The starting design is an antibody Fv modelled against a bacterial PemK/MazF family toxin from a type II toxin-antitoxin system. It sits across a helix near the target's C-terminus and the neighbouring strand and loops. All structures and outcomes here are computed, and none has been checked by experiment.

Target sequence: MDKLNFGDIVLLKFPFTDTKTFKKRPALIINDLNDDDVIVCRITSKIYKTPFDVYIDNWEKSGLRLPSVIRVHKLATLEKDMVEIVMGKIHNSLKEKIRTIITKLTD

Starting design: VH: EVQLVQSGAEVKKPGSSVKVSCKASGYTLTSYDTHWVRQAPGQGLEWIGEILEGLGVPKYNQKFKDRATLTVDKSTSTAYMELSSLRSEDTAVYYCAREPYEPGLNVMMVWGQGTLVTVSS VL: DIQMTQSPSSVSASVGDRVTITCKASQSVDDYLAWYQQKPGKSPKLLIYKTNSLQSGVPSRFSDSGSGTDFTLTISSLQPEDFATYFCQQFDNYPKTFGGGTKVEIK

The two are predicted to dock like this:
Amino acid sequence: MDKLNFGDIVLLKFPFTDTKTFKKRPALIINDLNDDDVIVCRITSKIYKTPFDVYIDNWEKSGLRLPSVIRVHKLATLEKDMVEIVMGKIHNSLKEKIRTIITKLTD
Amino acid sequence: EVQLVQSGAEVKKPGSSVKVSCKASGYTLTSYDTHWVRQAPGQGLEWIGEILEGLGVPKYNQKFKDRATLTVDKSTSTAYMELSSLRSEDTAVYYCAREPYEPGLNVMMVWGQGTLVTVSS
Amino acid sequence: DIQMTQSPSSVSASVGDRVTITCKASQSVDDYLAWYQQKPGKSPKLLIYKTNSLQSGVPSRFSDSGSGTDFTLTISSLQPEDFATYFCQQFDNYPKTFGGGTKVEIK
């Protein structure tokens, strides 16, 4: 798989670390580390309203089946091989909101 | 339904500052982006900036970065826009607008009624 | 900054007429474009937010089309309450920018 870009919405081959949960999960690419790893954050159809959650208002265009939120504080490093396919990408203003939230996480 | 109520009209002299308030009514303590937009008489709309209410972090149109200050008071659900070093060309109606966030519903931008700021000597 | 060019600047029309307003972006904004209606002395009102976003309370005579750089707003049969100024706005990138407006006047 070629380089993944910040803002790409991807489908993961396996769920995040939970022993009894489900199928493949969407995630947002935060950074491609130019090695075998990527940094992602979770995307979920369970709508959370914390300051660190970003609603995807045009979810169908992004390749998602349901209204969803990006959980920016739920970061993970994964092997790039965990990415099955790029489903879509978020728009530029949403990228800027996410950058702001990530910066605030270091406060 | 969210309603935005802005402070009243102001008349200011060149070189002074103005602070416009925008109070939200409704039931939310969640993250909203409050936008500020102005409209000079007979002119179009100009985006000044936004503030992420949940984090208190502003983002400005570069044109206004040195003179505008956006803040929020979460305890009163009130956003503020302060514009300093006023000039006659700053005469405009200033609007606040929100992108209300509600799970499973349409996203809608709600506008305040506007605040006329007149800058004259 | 993305420049939004709206045309015409004004149009005179009669009740029942079809009115078309165009909006051109200086670079692609994908389909992240909104239309606002503003009546004299009033604040702007969000009219159309394309795809599965907002359609609540907007009469079916209003429609929009386009993506990339070229967009149109159509009023299929103009009603007395539709005499107003209409603005497009891109929300793909910062700063948010508006078209110059189109005033729809009674003939």

Numbering is sequential along each chain rather than following an antibody scheme, and binder residues are marked heavy or light. On the target helix, heavy D33 and E99 form salt bridges with K97, and heavy K59 pairs with E96. Heavy L52, L55 and V57 cover the patch around target T100 and K104, while heavy Y101 lies against target I47, K49 and Y55. The light chain's CDR-L3 hydrogen-bonds to target N92 and S93, and its CDR-L1 reaches target K61. Each round mutates the best design so far, called the template.

Round 1 makes two heavy mutations, S to D at position 31 and Y to N at position 101, and predicted binding is reduced. In the template, heavy S31 only grazes the target, whereas heavy Y101 adds a hydrogen bond with the target Y48 backbone to its packing. The variant cannot be placed reliably. Losing the aromatic ring is a plausible cause, but neither mutation is tested alone.

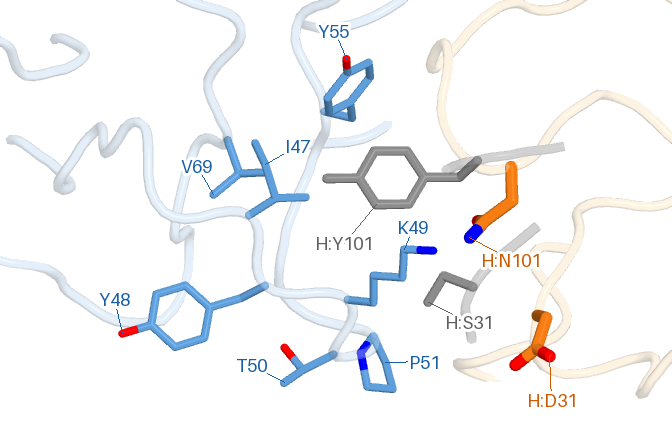
Heavy S to D at position 31 and Y to N at position 101 near target I47, K49 and Y55, with old side chains gray, new ones orange and target residues blue. In every panel, a dashed line is a polar contact in that particular model; some don't hold up in repeat predictions, and the text doesn't count them.

Round 2 changes heavy L to Y at position 55, which is predicted to be severely damaging. This CDR-H2 leucine nestles among target P51, F52, I101 and K104. The tyrosine version has no dependable binding geometry, so it is only an inference that this largely nonpolar site cannot accommodate a bigger ring with a polar tip.

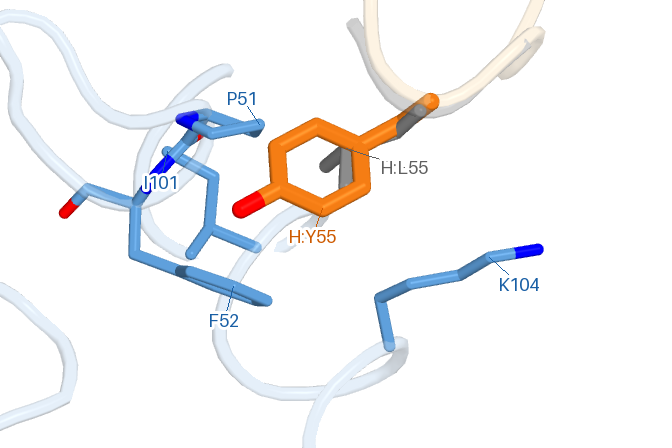
Heavy L to Y at position 55, overlaid on the earlier pose, with target P51, F52, I101 and K104.

Round 3 combines heavy P to W at position 103 with light D to N at position 31. Predicted binding is reduced. The proline has no stable target contact, the aspartate forms a salt bridge with target K61, and the variant's placement is uncertain. Neutralising the charge could be responsible, as could replacing a loop-stiffening proline with a bulky residue.

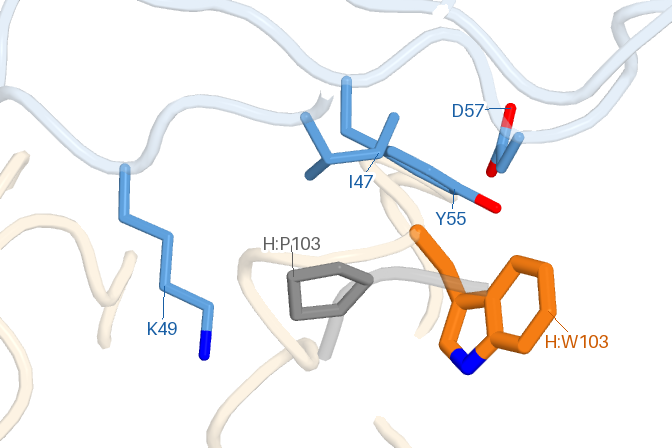
Heavy P to W at position 103, overlaid on the earlier pose, with target I47, K49, Y55 and D57.

In round 4, light N to Y at position 52 and light K to Q at position 96 are predicted to be tolerated, with no net gain. The tyrosine reaches target D57 from a previously unengaged position. The glutamine gives up the lysine's hydrogen bond to target S93, and light D92 also loses a backbone bond to that serine, but heavy N106 gains a bond to it. The changes seem to cancel, and the template stays as it is.

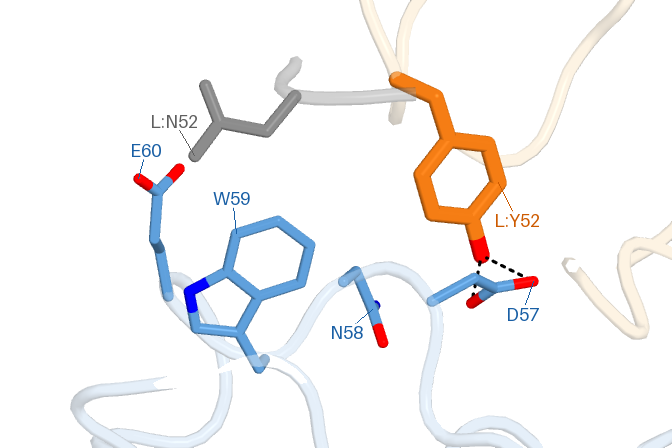
Light N to Y at position 52, with target D57, N58, W59 and E60.

Round 5 tries heavy L to M at position 55, and predicted binding is reduced. Methionine is hydrophobic too, yet no trustworthy pose shows it taking over the leucine's packing. Together with the tyrosine result, this suggests that the site prefers leucine's compact, branched shape.

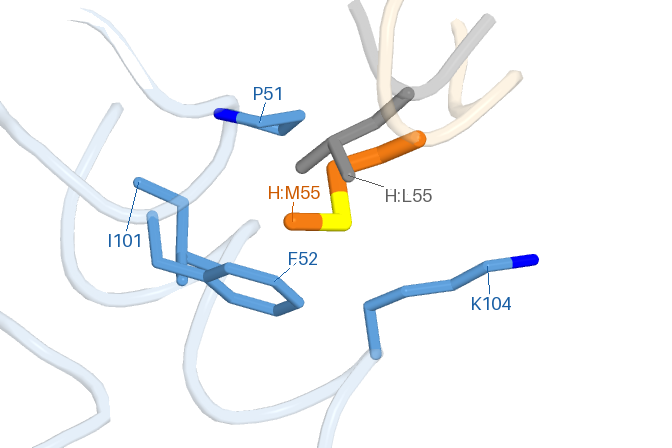
Heavy L to M at position 55, with target P51, F52, I101 and K104.

Round 6, heavy L to R at position 105, is predicted to be advantageous. The CDR-H3 leucine makes no lasting contact, whereas arginine lies against target Y55, D57 and K97. Elsewhere, heavy E50 gains a salt bridge with target K97, and heavy Y101 gains packing and a backbone hydrogen bond at target D53. The arginine brings a positive charge close to that lysine, but the surrounding acidic groups probably offset the repulsion. The mutation joins the template.

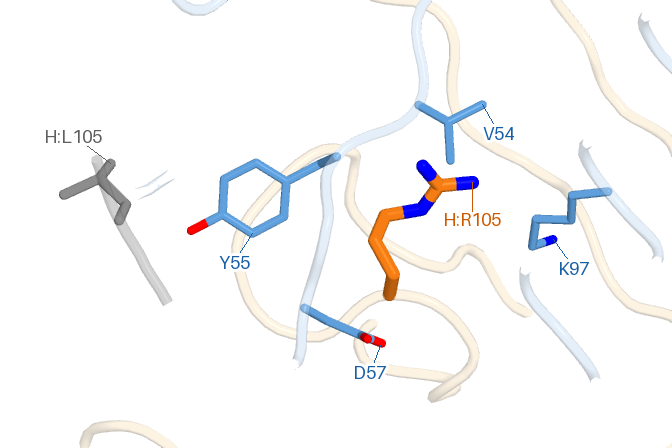
Heavy L to R at position 105, with the old binder laid onto the new pose beside target Y55, D57 and K97.

Round 7 changes heavy G to N at position 104, a mutation predicted to be damaging. Unlike the glycine, the asparagine touches target Y55, and heavy S31 picks up a hydrogen bond to the target K49 backbone. However, the newly gained heavy E50 salt bridge and heavy Y101 hydrogen bond both disappear, which may outweigh the additions.

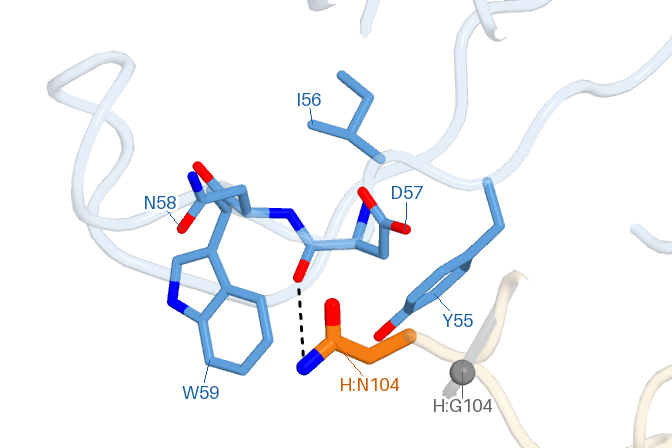
Heavy G to N at position 104, with the old binder laid onto the new pose beside target Y55, D57 and N58.

With heavy N to F at position 106 in round 8, predicted binding is improved. The asparagine merely brushes target D57, H91, S93, L94 and K97, while phenylalanine rests firmly against them, apparently filling a hollow beside the helix. Heavy E102 also gains a salt bridge with target K49, although heavy R105 leaves target D57. The phenylalanine is carried forward.

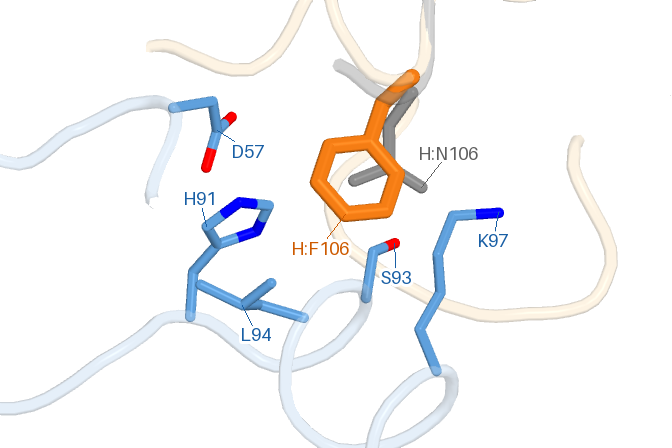
Heavy N to F at position 106, with target D57, H91, S93, L94 and K97.

Round 9 reverses a charge with light D to R at position 30, and predicted binding is reduced. A salt bridge with target K61 gives way to packing against target H91, and heavy S31 gains a hydrogen bond to the target T50 backbone. An acid seems the better neighbour for that lysine, despite the new contacts.

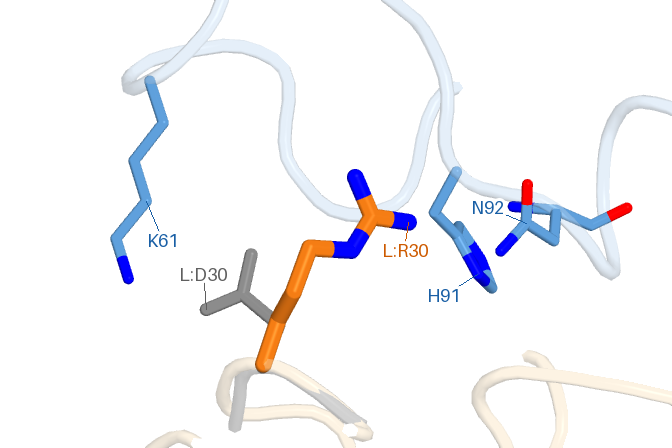
Light D to R at position 30, with target K61, H91 and N92.

In round 10, light F to Y at position 91 is predicted to be highly damaging. The phenylalanine bonds to target S93 through its own backbone, which tyrosine could equally do, yet the variant finds no convincing pose. The target contacts do not explain this, though the added hydroxyl may lack room.

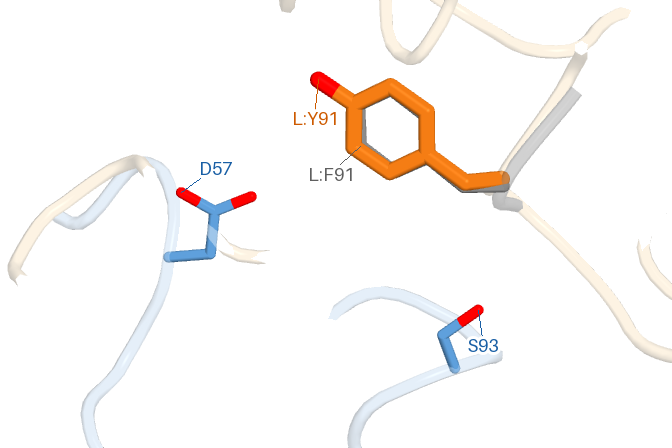
Light F to Y at position 91, with target D57 and S93.

Round 11 mutates heavy E to T at position 50, and predicted binding is sharply reduced. The glutamate is among the acids surrounding target K97. Threonine is shorter and uncharged, so losing that salt bridge is a likely cause, although the variant's model is too uncertain to inspect.

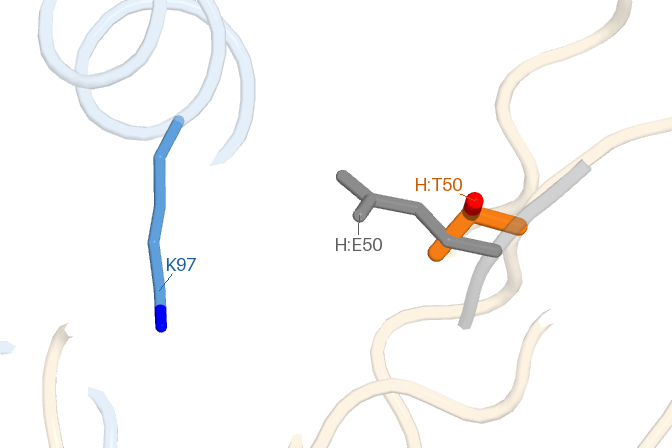
Heavy E to T at position 50, with target K97.

Round 12 pairs light F to S at position 91 with light D to F at position 92, leaving predicted binding essentially unchanged. Both positions keep their backbone hydrogen bonds to target S93, which may be why such different side chains fit. The new phenylalanine trades a hydrogen bond with target N92 for packing against target H91 and N92, while light N93 picks up a bond to target N92. Neither mutation is kept.

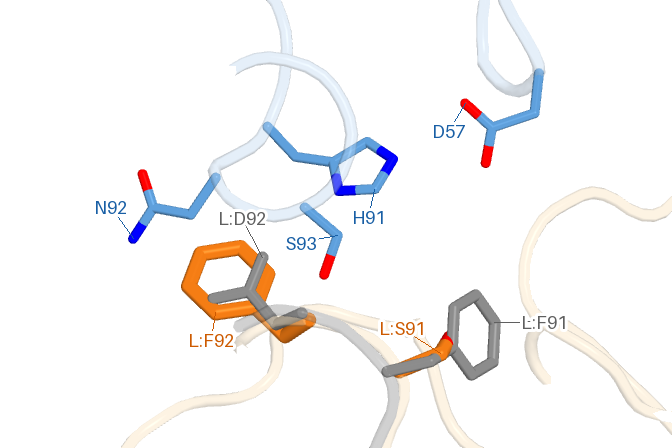
Light F to S at position 91 and D to F at position 92, with target D57, H91, N92 and S93.

Round 13 makes heavy E to S at position 99 and heavy E to Q at position 102. Predicted binding is greatly reduced. In the template, these glutamates pair with target K97 and K49 respectively, and the variant has no reliable placement. Lost charge complementarity is the natural reading, but the share of each mutation is unknown.

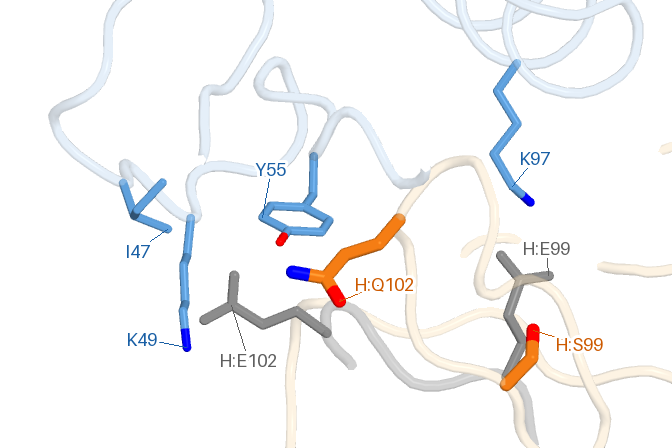
Heavy E to S at position 99 and E to Q at position 102, overlaid on the earlier pose, with target K49, Y55 and K97.

Round 14 makes heavy S to T at position 31 and heavy G to N at position 104, together predicted to be advantageous. Threonine hydrogen-bonds to the backbone of target K49, a residue the serine only skims, and heavy R105 regains target D57. The asparagine, like the glycine, makes no persistent contact. Its poor showing in round 7 points toward the threonine, but the template has changed since then, so credit remains uncertain. Both are carried forward.

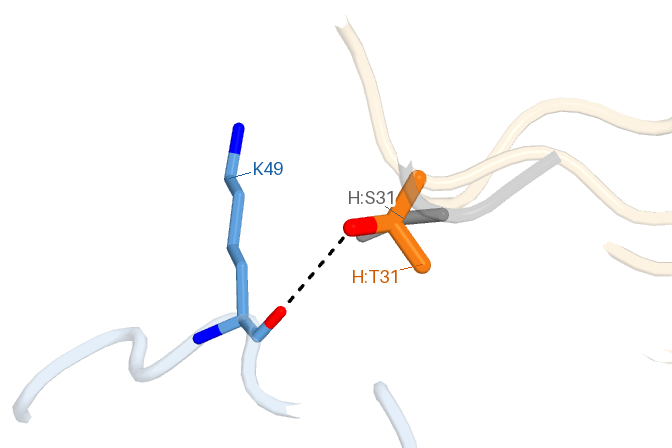
Heavy S to T at position 31, with target K49.

Round 15 combines heavy E to W at position 102 with light Y to T at position 32, and predicted binding is reduced. Tryptophan lies against target I47, Y55 and P67 but forfeits the salt bridge with target K49. Threonine loses the tyrosine's hydrogen bond to target N58 and most of its contact with target H91. Gains elsewhere, including a salt bridge from light K50 to target D57, apparently fall short, and either mutation could be at fault.

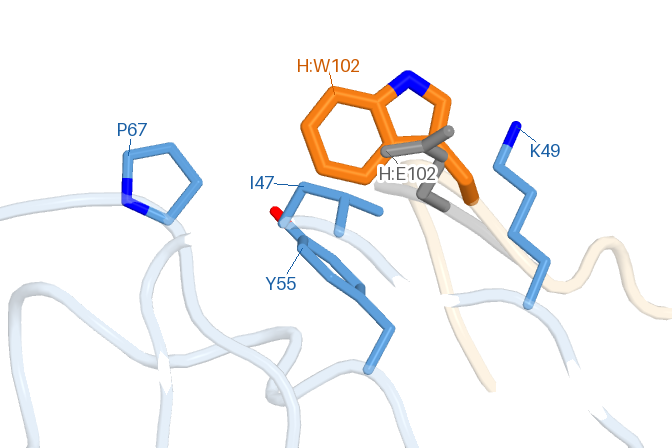
Heavy E to W at position 102, with target I47, K49, Y55 and P67.

The best design overall comes from round 14 and carries heavy T31, N104, R105 and F106. Its interface is confidently modelled, and its predicted binding is greatly improved over the start.

Final design: VH: EVQLVQSGAEVKKPGSSVKVSCKASGYTLTTYDTHWVRQAPGQGLEWIGEILEGLGVPKYNQKFKDRATLTVDKSTSTAYMELSSLRSEDTAVYYCAREPYEPNRFVMMVWGQGTLVTVSS VL: DIQMTQSPSSVSASVGDRVTITCKASQSVDDYLAWYQQKPGKSPKLLIYKTNSLQSGVPSRFSDSGSGTDFTLTISSLQPEDFATYFCQQFDNYPKTFGGGTKVEIK

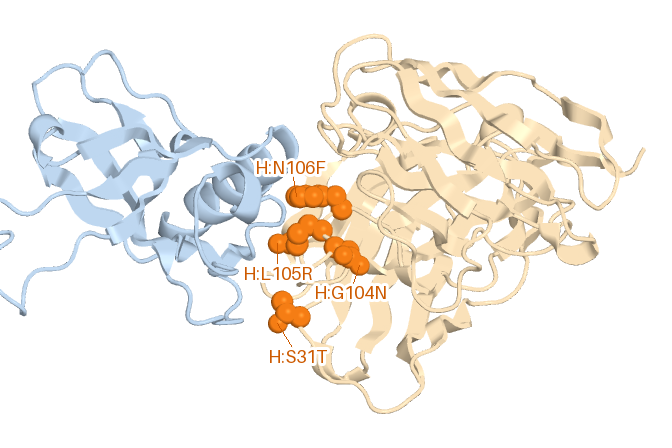
The whole final complex, with the target pale blue, the binder pale orange and side chains that differ from the start as orange spheres.

Against this target, the predictions favour acids facing its lysines: heavy D33, E50 and E99 around target K97, heavy E102 at target K49, and light D30 and D31 at target K61. In CDR-H3, they favour an aromatic ring at heavy 106 beside the helix, a long arginine at heavy 105 across target Y55 and D57, and probably tyrosine at heavy 101 along the strand. Leucine is preferred at heavy 55, and threonine at heavy 31 does well in combination with asparagine at heavy 104. CDR-L3 holds target S93 largely through its backbone, leaving some freedom in its side chains. The predictions argue against neutralising or reversing the lysine-facing acids, putting tyrosine or methionine at heavy 55, and placing tyrosine at light 91.